User: The target is an ArsR-type helix-turn-helix protein from TACK group archaea.

Its sequence is: MKRGAWSLVEEALGSLGRLKIMRELLRNPRKARTRYSISRATGLKMEDVKAHLETLTEKGWVIQYPYKPRTYRPNMENRLVKLLKQFIEEVERSEAKGPPA

The starting minibinder is: NGLSEDEEDKRLEEIAKRIVYKYRDFVLEFVRENGKDGKLDDDGMEKLMAKMKEIMIKKEGMSEKLANSLLPPIWDAVEDFLAEQ

Backbone model:
Amino acid sequence: MKRGAWSLVEEALGSLGRLKIMRELLRNPRKARTRYSISRATGLKMEDVKAHLETLTEKGWVIQYPYKPRTYRPNMENRLVKLLKQFIEEVERSEAKGPPA
Amino acid sequence: NGLSEDEEDKRLEEIAKRIVYKYRDFVLEFVRENGKDGKLDDDGMEKLMAKMKEIMIKKEGMSEKLANSLLPPIWDAVEDFLAEQ
Repeated sequence: MKRGAWSLVEEALGSLGRLKIMRELLRNPRKARTRYSISRATGLKMEDVKAHLETLTEKGWVIQYPYKPRTYRPNMENRLVKLLKQFIEEVERSEAKGPPA
Repeated sequence: NGLSEDEEDKRLEEIAKRIVYKYRDFVLEFVRENGKDGKLDDDGMEKLMAKMKEIMIKKEGMSEKLANSLLPPIWDAVEDFLAEQ
């Protein structure tokens, strides 16, 4: 997909649910997660997790592995996913030290 | 819908919890030898998953296909178990 970077970000992360899913997946990028595992960790309903993962997979932010069980990992070859991981790590660092006023 | 798939995911997680509990002494020793502060990094977790797969096949008599299907929920179950220690 050869669209502008902001459009790609808006399509993937323009939902609180998809942001929560990406945050959860990016805690352990090598950990393959089922929908049930993601739903339990994020508090999102299973049907919402399914729909969000379909969008994230279609847009290239998540990789789906279709063998039983079906699992998901963040697409760490996507430059925007790498940047999101760095952003999340920086935010979490700020919370641990107290954000500046 | 994903109802039967989601129920199967839940069943696999329940099995994985029992496997991790059954082999808890092995898990704790592995973490002591290969981890830091009672935790494993991702490389350590992948090595533990390889060992758990061997256990599931050789000691539990599982097919490789079943053992592979249990590895994602085994990872979750190990994290939960270690968080309780």

Where is the site?

Expert: It spans the target's N28 to R40, with M46, K50 and K68 to T71, and is rich in arginine and lysine. All structures and changes in binding here are computed, not measured.

User: What about D42->N with W75->Q? In the binder, helix 2's D42 hydrogen-bonds to target N28 and rests against R30, while helix 3's W75 leans on target K31.

Expert: Predicted binding is essentially unchanged, so the start remains the working design. Both new residues keep those contacts, though binder D9 loses target T34, and binder D76 its salt bridge to target R33.

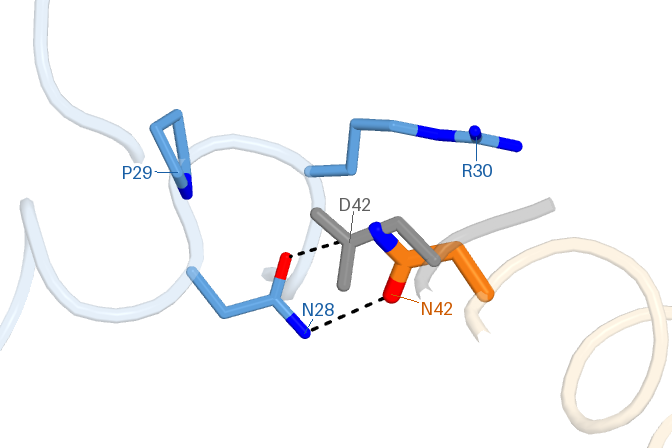
D42->N near target N28, P29 and R30, with the old side chain gray, the new orange and target residues blue. Only one of the repeated predictions is pictured each time, with dashes for its possible hydrogen bonds; some don't hold up in repeat predictions, and the text doesn't count them.

User: And N1->Y with E79->I? The binder's N1 has no steady contact, and its helix 3 residue E79 salt-bridges target K31.

Expert: This falls far behind in the prediction, with no reliable placement on the target. Losing the charge pair may matter, but the replacements cannot be separated.

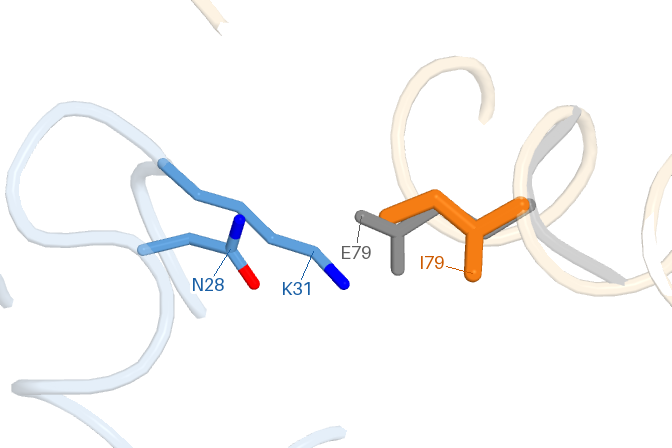
E79->I overlaid on the earlier pose, near target N28 and K31.

User: What about E14->K with D42->N? Binder E14, in helix 1, makes no lasting contact, and D42 meets target N28 and R30.

Expert: Predicted binding is improved, and this becomes the working design. K14 stays off the target and N42 keeps the same partners, so the contacts leave the gain unexplained.

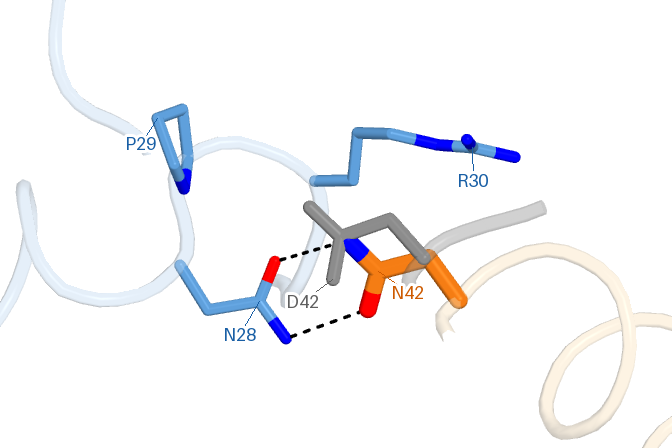
D42->N beside target N28, P29 and R30.

User: Next is D6->M with E46->D. Binder D6, in helix 1, salt-bridges target R35 and touches target M46, while binder E46, in helix 2, pairs with target R30.

Expert: Predicted binding is reduced. D46 keeps its salt bridge, but M6 retains only the methionine contact, and binder E5 stops lying against target R70. The lost charge pair with R35 is a plausible cause.

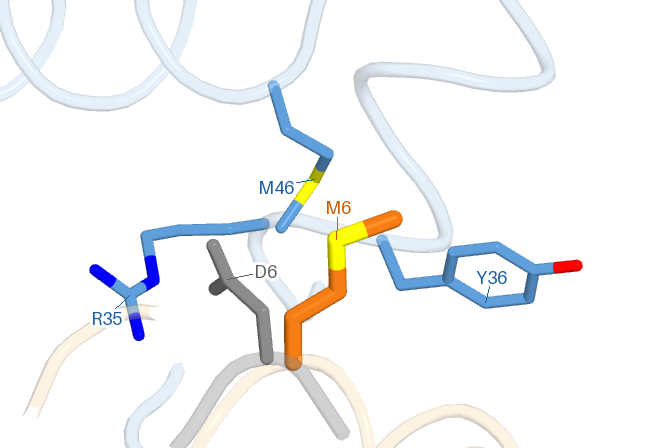
D6->M among target R35, Y36 and M46.

User: How does W75->Q fare alone, replacing the ring against target K31?

Expert: It comes out far behind in the prediction. Q75 still touches K31, but binder D9 and E13 no longer nestle against target T34 and R40, respectively. The ring may steady the wider interface, although the same replacement was tolerated alongside D42->N before K14 arrived, so its role is uncertain.

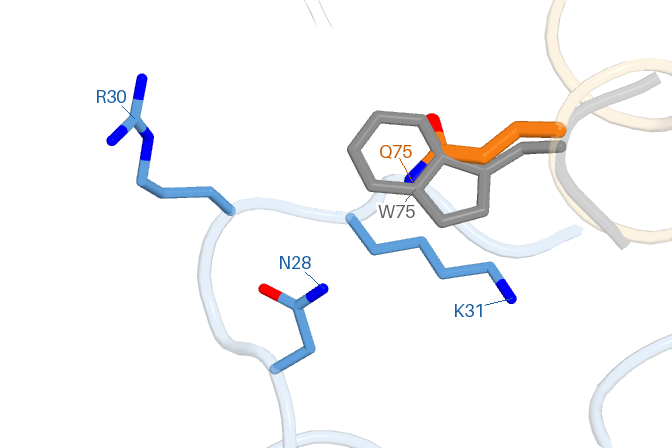
W75->Q near target N28, R30 and K31.

User: And E5->Q with E79->N? Binder E5, in helix 1, salt-bridges target R35 and R70, and E79 pairs with target K31.

Expert: Predicted binding is greatly reduced, and no convincing complex emerges. Amides can hydrogen-bond but carry no charge, which probably suits these basic partners poorly.

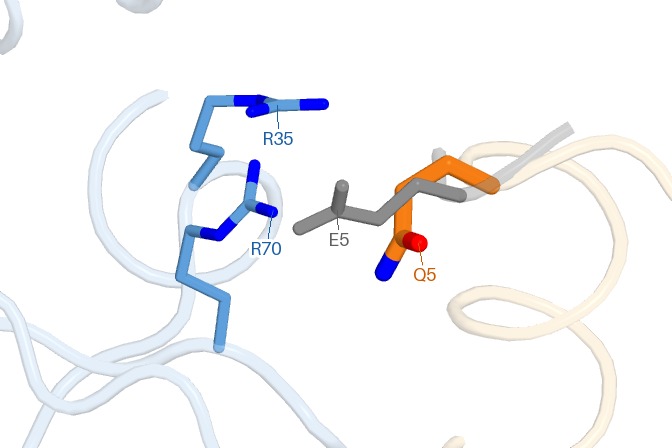
E5->Q overlaid on the earlier pose, near target R35 and R70.

User: What about N42->S, where the binder hydrogen-bonds to target N28 and touches R30?

Expert: The prediction is about level, so N42 stays. Serine keeps both contacts, suggesting that a small polar group is enough here.

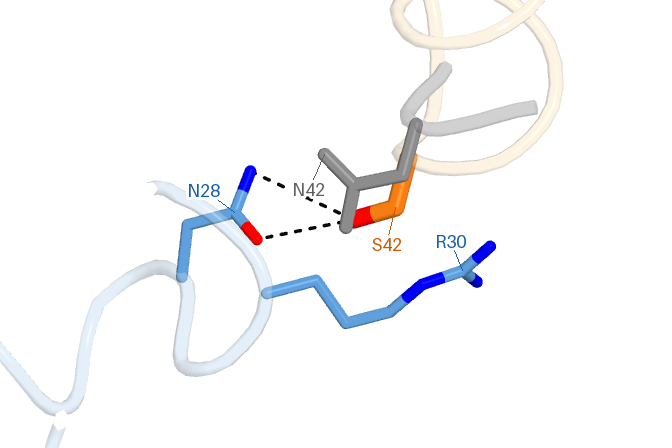
N42->S beside target N28 and R30.

User: What does E5->S do to the binder's link with target R35 and R70?

Expert: The design comes out behind in the prediction. Serine hydrogen-bonds to R35 but loses R70, apparently lacking the reach and charge to hold both.

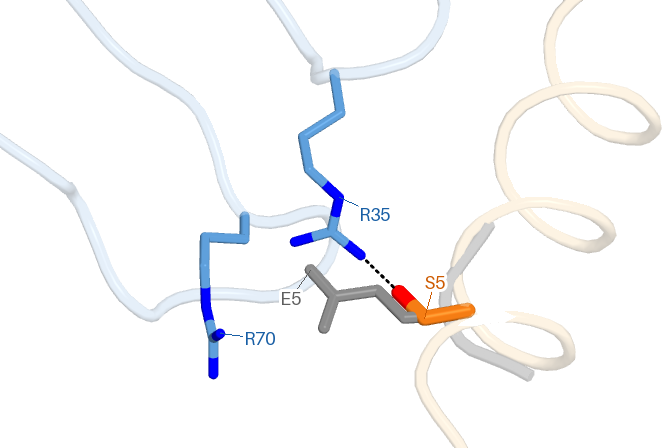
E5->S with target R35 and R70.

User: And E5->W, at that same pair of target arginines?

Expert: Predicted binding is sharply reduced, leaving the binder's position uncertain. Tryptophan can stack against arginine, but here its bulk seems no substitute for negative charge.

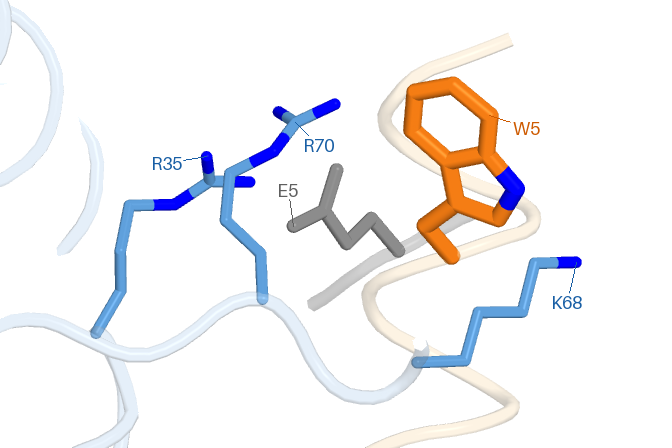
E5->W overlaid on the earlier pose, near target R35, K68 and R70.

User: What about K10->Q? The binder's K10, in helix 1, lies against target Y36.

Expert: Predicted binding hardly moves, and K10 is kept. Glutamine also rests on the ring, so the contact probably depends on the side chain's carbon atoms more than its charge.

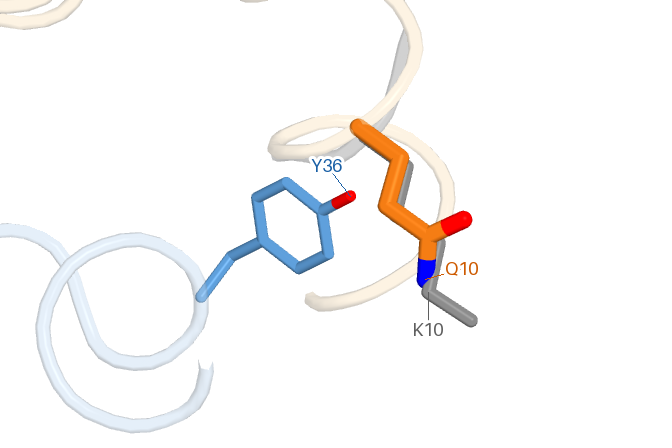
K10->Q against target Y36.

User: Next is D9->M with D43->E. Binder D9, in helix 1, touches target T34, and D43, in helix 2, salt-bridges target R30.

Expert: This trails far behind in the prediction, without a dependable binding arrangement. Methionine may crowd T34, or the longer glutamate may misplace its charge, and either could be responsible.

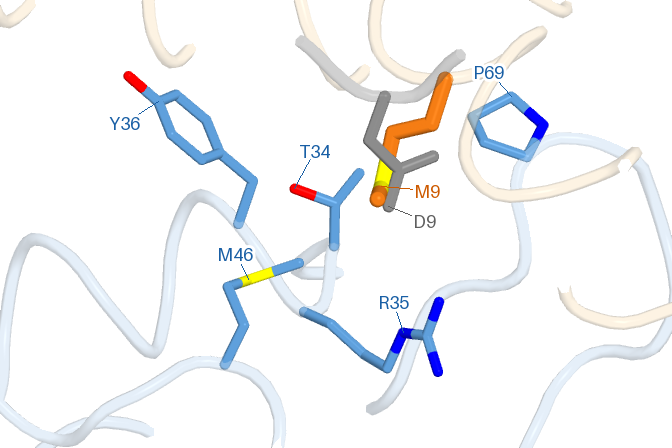
D9->M among target T34, R35, Y36, M46 and P69.

User: And K65->E? This binder residue in helix 3 has no steady target contact.

Expert: It comes out ahead in the prediction and joins the working design. E65 only grazes target K68, while binder D9 gains contact with target Y36. Reversing the charge likely helps near such a positive surface, even without a salt bridge.

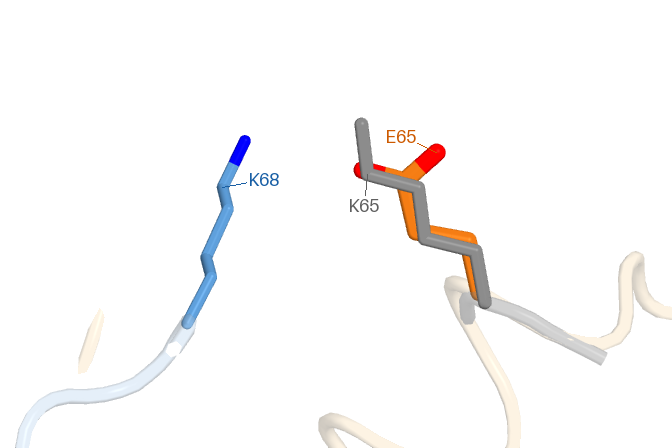
K65->E near target K68.

User: What about D43->F with D76->Y? Binder D43 pairs with target R30, while D76, in helix 3, salt-bridges target K31 and hydrogen-bonds to S37.

Expert: Predicted binding is much reduced, and the binder finds no clear seat. Both replacements trade a small acid for a bulky ring, plausibly removing charge pairs and crowding the interface.

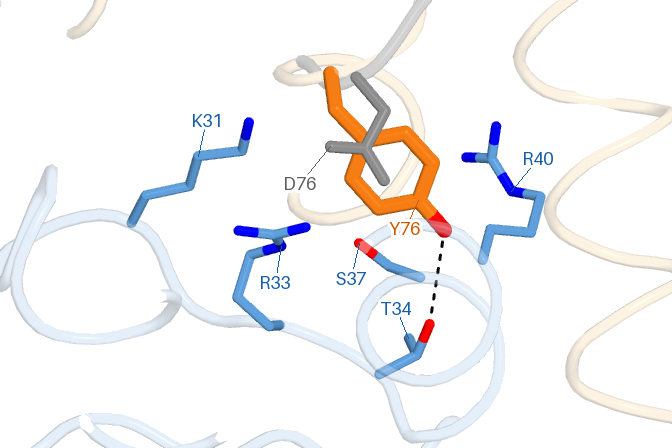
D76->Y among target K31, R33, T34, S37 and R40.

User: And E13->R with E79->N? Binder E13, in helix 1, lies against target Y36 and R40 and salt-bridges the latter, while E79 pairs with target K31.

Expert: The prediction puts this far behind, with no trustworthy placement. R13 may repel R40, but N79 also gives up a charge pair and appeared in an earlier design that dropped steeply.

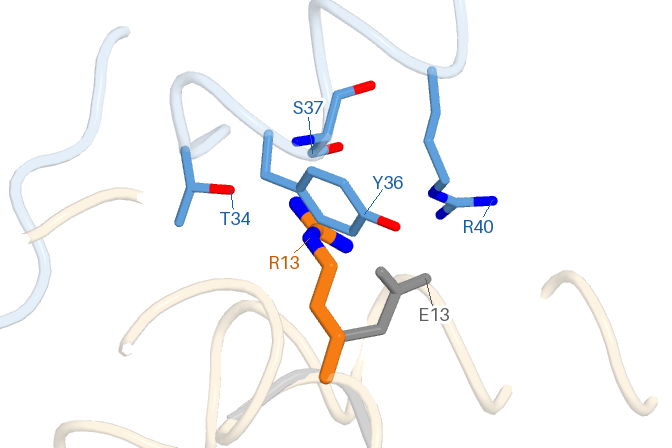
E13->R overlaid on the earlier pose, near target T34, Y36, S37 and R40.

User: What about G2->S with E13->F? Binder G2, at the start of helix 1, has no stable contact, and E13 meets target Y36 and R40.

Expert: Predicted binding is improved, and both enter the working design. S2 touches target K50, F13 lies against Y36 and R40 without the salt bridge, and binder K17 no longer sits close to the like-charged R40. An aromatic ring plausibly suits tyrosine and arginine neighbors, though S2 may share the credit.

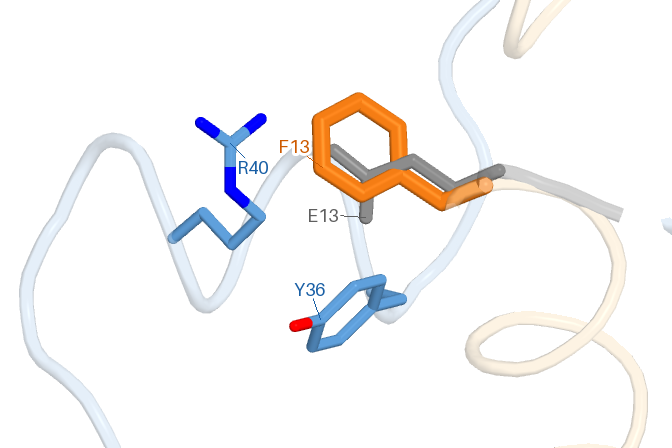
E13->F against target Y36 and R40.

User: And E5->A with D76->K? Binder E5 holds target R35 and R70, and D76 holds target K31 and S37.

Expert: Predicted binding is heavily reduced, and the complex is poorly defined. Alanine cannot pair with the arginines, and lysine would face another positive charge, so both may contribute.

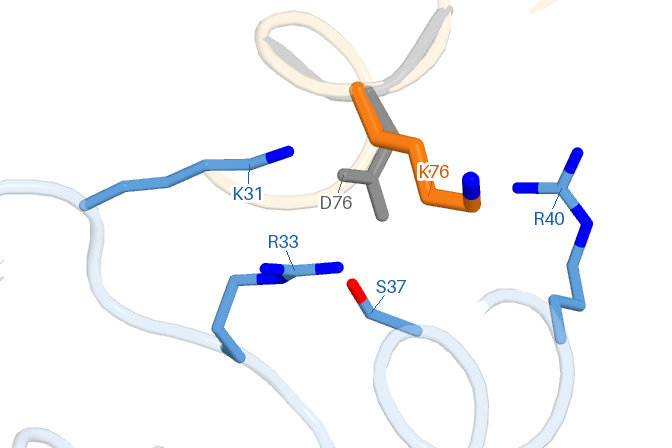
D76->K overlaid on the earlier pose, near target K31, R33, S37 and R40.

User: Which design is best overall, and what does this target want?

Expert: The best carries G2->S, E13->F, E14->K, D42->N and K65->E, and comes out far ahead of the start in the prediction, with a confidently modelled interface.

Its sequence is: NSLSEDEEDKRLFKIAKRIVYKYRDFVLEFVRENGKDGKLDNDGMEKLMAKMKEIMIKKEGMSEELANSLLPPIWDAVEDFLAEQ

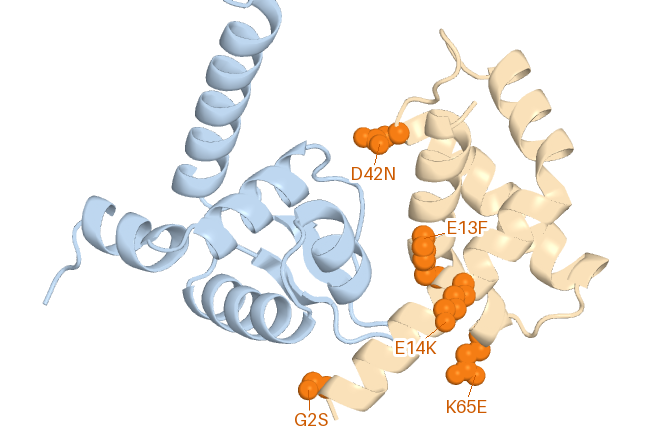
The whole final complex, with the target pale blue, the binder pale orange and side chains that differ from the start as orange spheres.

The predictions favor acids facing the target's basic residues. The clearest case is binder E5, between target R35 and R70. Binder D6 pairs with target R35, D43 and E46 with R30, D76 and E79 with K31, and D80 with R40, though none of these is tested alone. Glutamate also beats lysine at binder position 65.

Around target Y36 and R40, the predictions favor binder F13, at least together with S2. Binder W75 appears worth keeping against target K31, while position 42 accepts asparagine or serine, and position 10 lysine or glutamine. They argue against neutral residues at binder position 5 and, less directly, against bulky rings at 43 and 76 or positive charges facing target K31 and R40.